User: A phenylalanine stands out on this target, with both of the binder's interface helices converging on it. The target is the bacteriophage CI repressor N-terminal domain-containing protein from a Paracoccaceae bacterium.

Target sequence: MTQDTNRAVIAIDMLKKRFGVSSDADLARSLKVSHSAIVSWRKKGAVPDRYLTAGPGNVSYSFTTAPMLWNDEEQHALPLALARLFRDHGDKYASFEKFAIGQPLISTSLWMYLAEAVRELREHCDRTGDHPRMAMLIVARDTIGKPAAHPPFVQVSVTRGGAEE

Starting 79-residue minibinder: MRRQFRRFVGGFDDLIDYLEELIDEIDRGGRPDSPIYREIYEAVLEILAEFIRFFKRHRPGSPEYRDLERLYRKIRRFL

Computed backbone of the complex, before any changes:
Amino acid sequence: MTQDTNRAVIAIDMLKKRFGVSSDADLARSLKVSHSAIVSWRKKGAVPDRYLTAGPGNVSYSFTTAPMLWNDEEQHALPLALARLFRDHGDKYASFEKFAIGQPLISTSLWMYLAEAVRELREHCDRTGDHPRMAMLIVARDTIGKPAAHPPFVQVSVTRGGAEE
Amino acid sequence: MRRQFRRFVGGFDDLIDYLEELIDEIDRGGRPDSPIYREIYEAVLEILAEFIRFFKRHRPGSPEYRDLERLYRKIRRFL
């Protein structure tokens, strides 16, 4: 199984949750794309960035509007997800303002890290019977100090000839 | 833009409270000097180290940075 396949699966599942749908066909209708586009995203291992912030009613999803709706699994996974987000993206910006609020893609990246962490905690809990809080700590211990197993879920644009912060 | 920043910081305060409450619950209910609790405290410190590195770089005088360092020191006293 390739890491690219996992990223697309996670992103598509996140989008289905946002739109309250259970099928790729319904998601395609919600995103106003063809069903074949979703099939292609699964095959390529990536969802185009412009769809990662999509939400119902033309509301763009962001970290700052989402935390109040997190369920119990997401709340337990959040420390791990944020630590990984900061590990991978924290040094790319000169200021917190530019990191947190300058681009919707940073907020969408948090959702992708959260979905990954929820999956990992669920798999750990199913295997061991541990409480989700304990699973979060064990998975964090085993993974945060190590190189990421995959590229960041969403790339922040940094041009070689562009201005740097 | 500034509203998104304030919402993020407010959500982060809740996260700090979550981590502190988790540590306090472990401390009250267990033996903080046992080997399994040492591993747990070390895991929390690794999470906090990433948060501290981030806020030290971006917001070194912030209440969030001070709260993170306070919690880090609190946990280190158990080790």

What surrounds that residue?

Reply: The target's F96 lies near F86, at one end of a largely hydrophobic surface that runs past L82 and P79 to R133 and R141. All structures and binding effects here are computed, not measured. Each trial makes substitutions in the baseline, the best binder so far.

User: Is binding worse or better with F54->M and F55->I?

Reply: Worse, by prediction. In the binder's second helix, F54 rests against the target's F86, G90, F96 and F99, and F55 also meets F96. Removing both rings plausibly weakens this aromatic cluster, though the variant has no reliable pose to inspect.

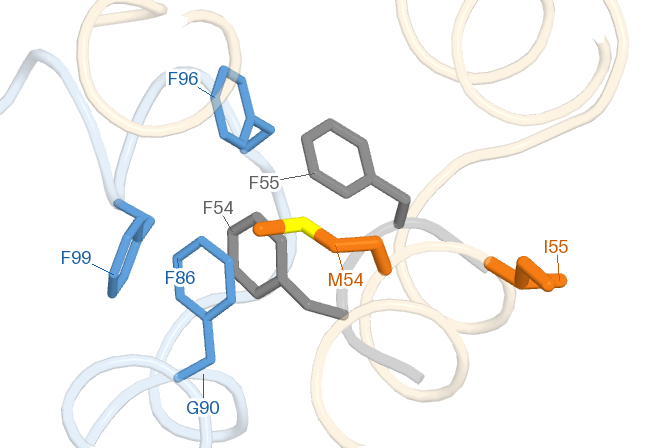
F54->M and F55->I are overlaid on the baseline pose near F86, F96 and F99, with old side chains gray, new ones orange and target residues blue. The close-ups each come from a single predicted structure, whose polar contacts are dashed; the text follows the consensus of the predictions, so the two can differ.

User: Are G11->M, E39->S and H58->Y together deleterious?

Reply: Yes, they are predicted to be. The binder's G11 has no steady partner, E39 forms a salt bridge with the target's R141, and H58 hydrogen-bonds to the target's G90 backbone. Serine cannot keep the salt bridge, but with the placement uncertain, no single substitution can be blamed.

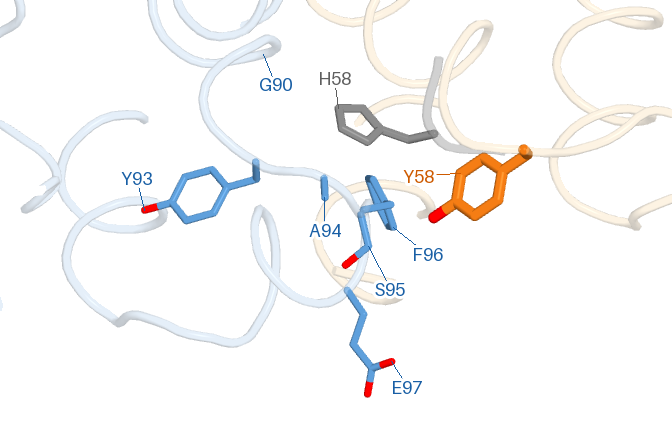
H58->Y is overlaid on the baseline pose near target G90, Y93 and F96.

User: How do R7->L, F8->G and E50->L compare with the baseline?

Reply: They are expected to underperform it, and no convincing complex emerges. The binder's R7 only grazes the target, while E50 lies against target A83 and R87. Binder F8 nestles among target F63, F86, F96 and A100, so glycine may leave a cavity and loosen the first helix.

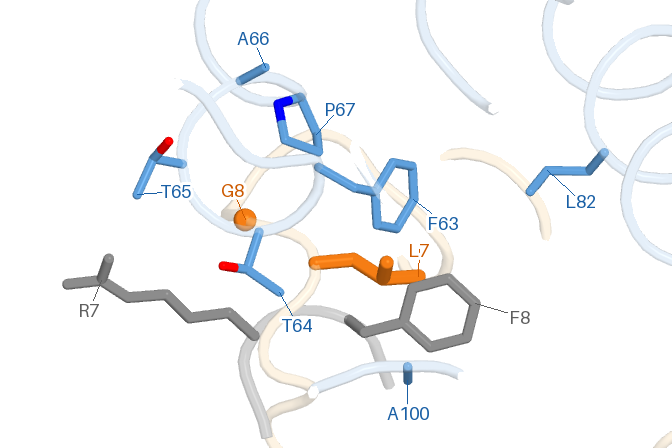
F8->G and R7->L are overlaid on the baseline pose near target F63, T64 and A100.

User: Is binding worse or better with R57->K, H58->Y and R59->L?

Reply: Far better in the prediction, making this the baseline. At the end of the second helix, K57 trades a salt bridge with the target's D91 for hydrogen bonds to the backbone of D91 and Y93. Y58 keeps histidine's bond to the target's G90 backbone, adds one to Y93, and lies against G90, Y93, S95 and F96. L59, in the following loop, still touches target F96. The trio seems to grip the target's loop more fully, and shares the credit.

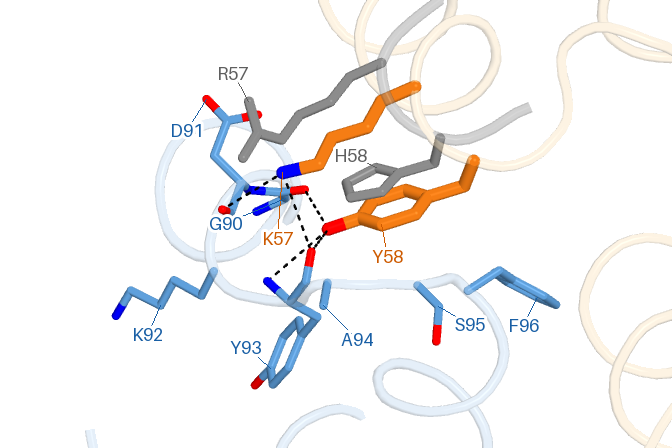
H58->Y and R57->K are shown beside target G90, D91, Y93 and F96.

User: Is G11->M alone deleterious?

Reply: No, it is predicted to be advantageous and joins the baseline. Methionine reaches from the first helix to the target's L82, where glycine offered no side chain. It probably fills empty hydrophobic space, and it also favors a helix more than glycine does.

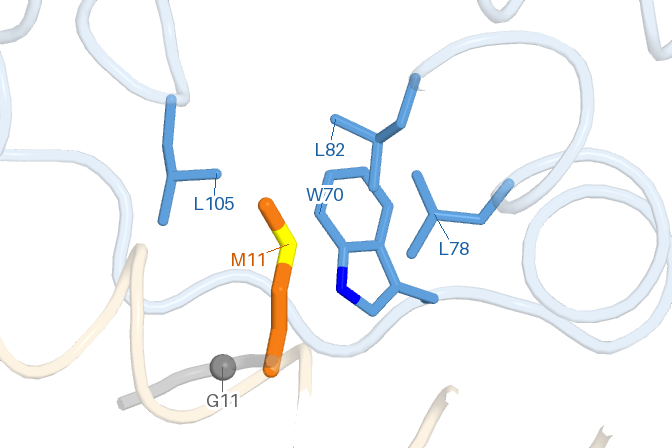
G11->M is shown near target W70, L78 and L82.

User: How does E39->N measure up?

Reply: It is expected to fall far short of the baseline, without a trustworthy pose. Neutral, shorter asparagine cannot reproduce glutamate's salt bridge with the target's R141. Serine here was also part of a losing trial, which suggests the charge matters.

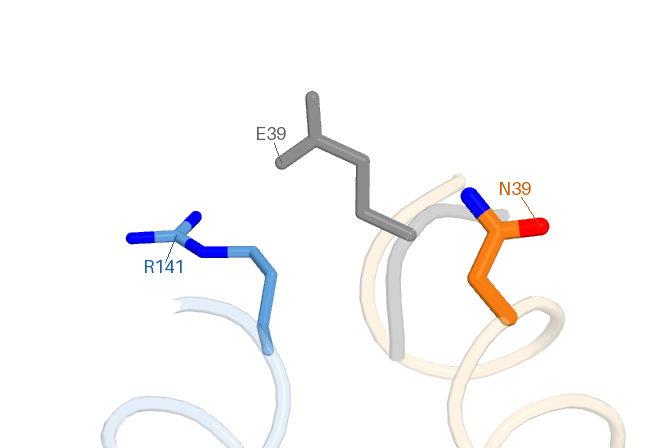
E39->N is overlaid on the baseline pose beside target R141.

User: Worse or better with E39->P, E46->P and E50->S?

Reply: Predicted binding is far worse. P39 loses the salt bridge to the target's R141, and P46 only brushes target I144, where glutamate had packed. S50 hydrogen-bonds to the target's A83 backbone but no longer reaches R87. The prolines may also distort the second helix.

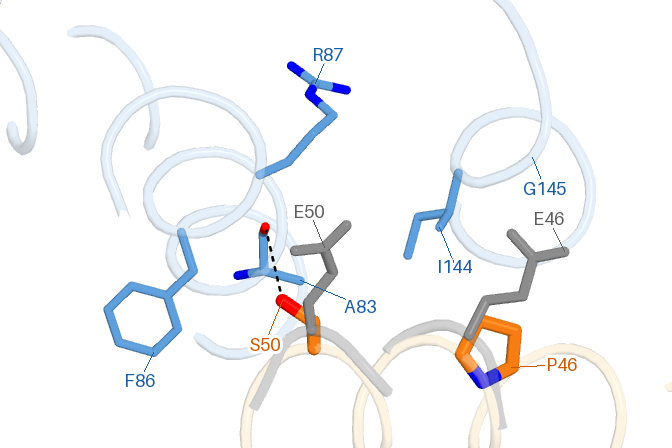
E50->S and E46->P are shown near target A83, R87 and I144.

User: Are E50->G, R53->Q and F54->L deleterious?

Reply: Yes, severely so by prediction, leaving the pose unsettled. The binder's R53 hardly meets the target's D91. The likelier costs are glycine giving up contact with target A83 and R87, and leucine replacing the ring among target F86, F96 and F99.

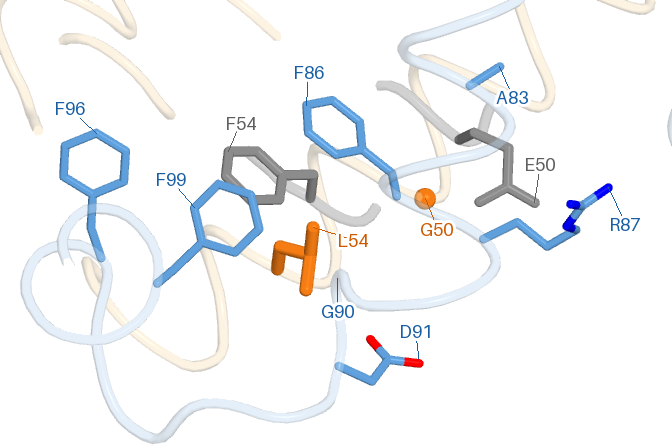
F54->L and E50->G are overlaid on the baseline pose near target A83, F86, R87 and F96.

User: Evaluate Y18->T with E46->N against the baseline.

Reply: The pair is predicted to underperform badly. The binder's Y18 hydrogen-bonds to the target's H76 and leans on P79 and R133, while binder E46 touches target I144. Neither shorter replacement holds a steady contact, and the binder adopts a different pose, perhaps having lost an anchor.

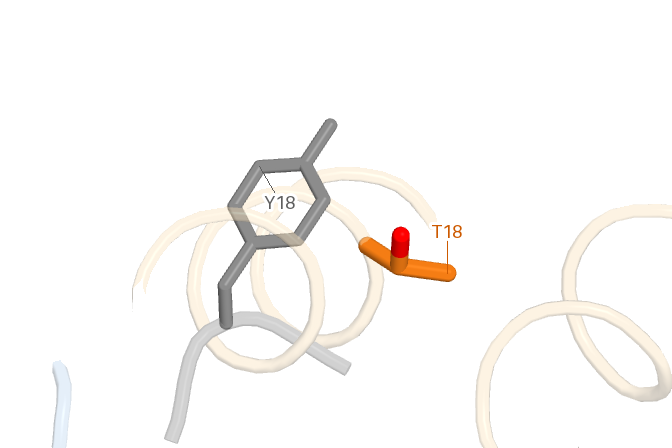
Y18->T is shown with the old binder laid onto the new pose, and no target residue close enough to draw.

User: Is binding worse or better with F5->Q, I40->L and F51->H?

Reply: Far worse, as modelled, with no dependable placement. Binder F5 covers target F96 and A100, binder I40 meets target M134 and L137, and binder F51 sits among target P79, L82, A83 and F86. Polar glutamine and histidine probably suit these greasy surfaces poorly.

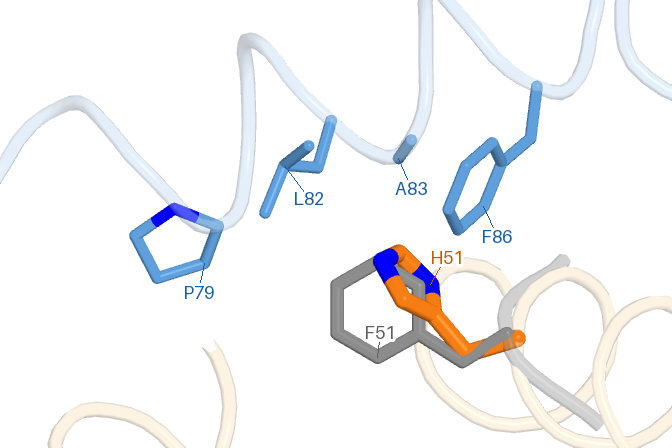
F51->H is overlaid on the baseline pose near target P79, L82, A83 and F86.

User: Are F5->L, L15->F and E46->F deleterious?

Reply: Yes, the predicted loss is large. L5 keeps the target's F96 but swaps A100 for E97, F15 keeps L78 but swaps P79 for W70, and F46 still meets I144. Elsewhere, binder F8 loses target F86 and binder M11 loses target L82. The altered shapes may disturb neighboring packing, even though all are hydrophobic.

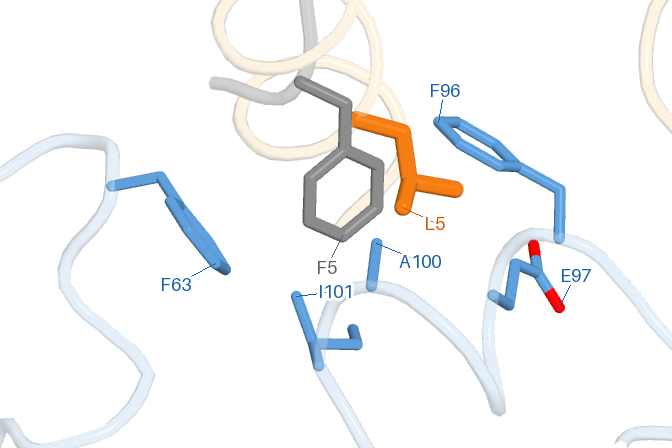
F5->L is shown near target F96, E97 and A100.

User: How do E50->L and R53->K compare?

Reply: They are expected to outperform the baseline, and both carry forward. L50 touches the target's A83 and R87 as glutamate did, plausibly offering a better nonpolar match to the alanine and the arginine's stem. K53 forms a salt bridge with target D91, which arginine only skimmed. Either could drive the gain, and E50->L's earlier loss may reflect its companions.

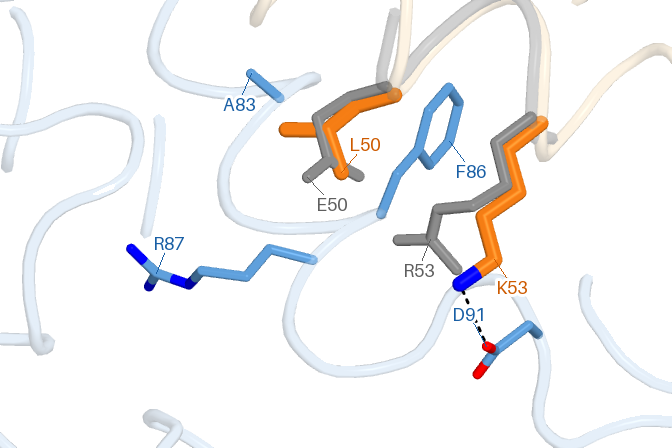
E50->L and R53->K are shown near target A83, R87 and D91.

User: Worse or better with Y18->M, I47->L and F54->L?

Reply: The prediction is far worse, and the pose is unreliable. M18 cannot reproduce tyrosine's hydrogen bond to the target's H76, L47 reshapes a side chain fitted against target P79, A83 and I144, and L54 removes the ring beside target F96. Hydrophobicity alone appears insufficient.

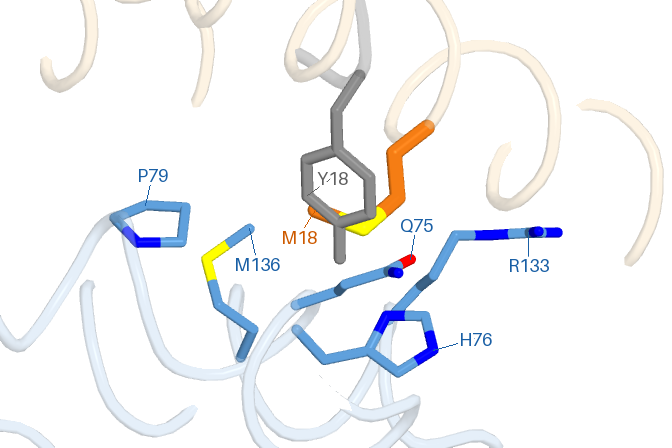
Y18->M is overlaid on the baseline pose near target H76, P79 and R133.

User: Are M11->Y, V44->L and Y58->M deleterious?

Reply: Yes, strongly so in the model, which cannot place the binder with confidence. Y11 may crowd the spot where methionine meets the target's W70 and L82, and M58 lacks the hydroxyl to bond with the target's loop at G90 and Y93. Binder V44 makes only glancing contact with target L137.

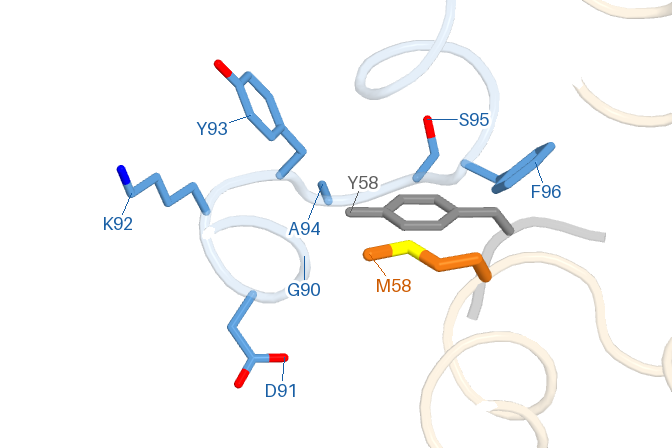
Y58->M is shown near target G90, Y93 and F96.

User: Evaluate L50->N against the baseline.

Reply: It is predicted to do far worse. Like serine before it, asparagine touches the target's A83 and hydrogen-bonds to its backbone, but loses R87. Leucine and glutamate both meet A83 and R87, so spanning them seems to matter more than that bond.

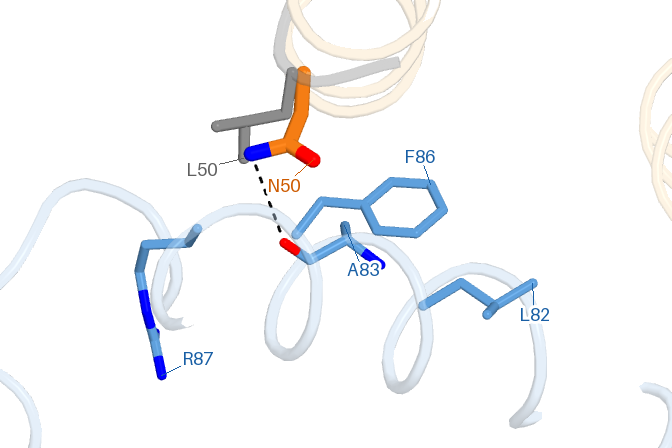
L50->N is shown near target A83 and R87.

User: Is binding worse or better with Q4->K, Y18->F and F51->E?

Reply: Much worse, by prediction, with no clear pose. K4 changes the residue against the target's T64, and F18 drops the hydroxyl that can bond to target H76. E51 puts a charge against target L82 and F86, probably the harshest change, though it is not isolated.

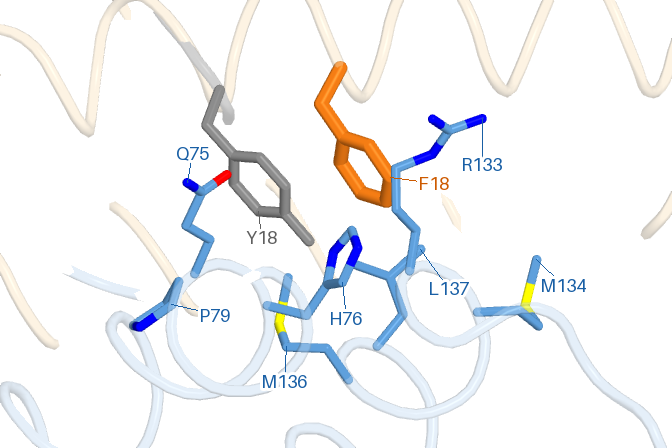
Y18->F is overlaid on the baseline pose near target H76, P79 and R133.

User: Are K57->L, Y58->I and L59->A deleterious?

Reply: Yes, a large loss is predicted, and the binder's position becomes uncertain. The side chains of L57 and I58 cannot hydrogen-bond to the target's backbone at G90, D91 and Y93, and A59 offers target F96 less surface. Together they probably release this end of the interface.

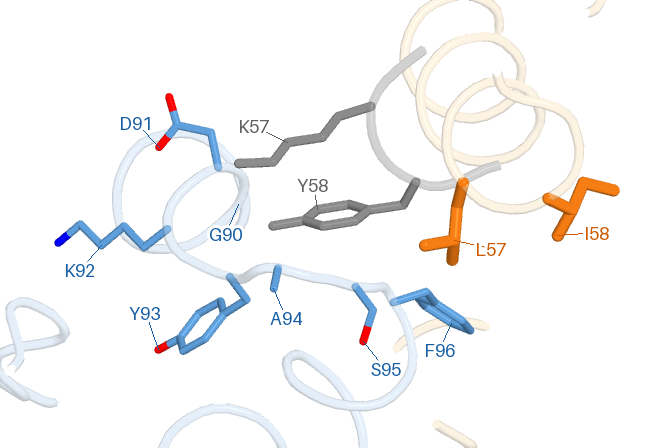
Y58->I and K57->L are overlaid on the baseline pose near target G90, D91, Y93 and F96.

User: Which design comes out best?

Reply: The one carrying G11->M, E50->L, R53->K, R57->K, H58->Y and R59->L. It is predicted to bind far better than the start, with a confidently modelled interface.

Final sequence: MRRQFRRFVGMFDDLIDYLEELIDEIDRGGRPDSPIYREIYEAVLEILALFIKFFKKYLPGSPEYRDLERLYRKIRRFL

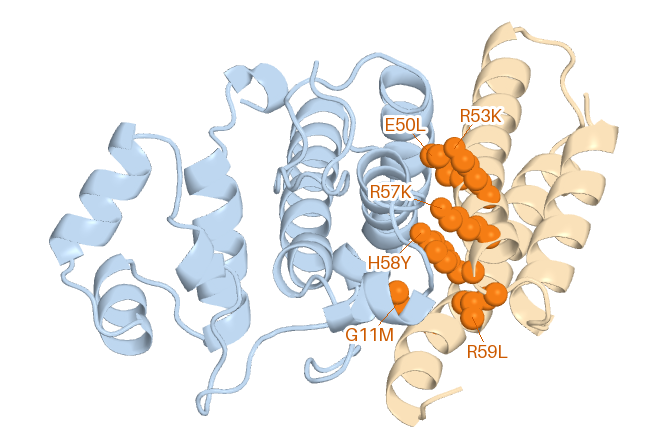
The whole final complex is shown with the target pale blue, the binder pale orange and side chains that differ from the start as orange spheres.

User: What does this target want from a binder?

Reply: The predictions favor a closely fitted hydrophobic center: binder F5, F8, F51 and F54 across the target's L82, F86 and F96, M11 against W70 and L82, and L50 spanning A83 and R87.

At the edges, they favor polar partners: binder E39 for target R141, Y18 for H76, K53 for D91, and K57 and Y58 for the backbone from G90 to Y93, with L59 alongside on F96.

They disfavor short polar residues at binder position 50, losing the acid at 39, shrinking the central rings or making them polar, and prolines in the second helix. Only G11->M, E39->N and L50->N were tested alone, so the other preferences are inferred from contacts and combined substitutions.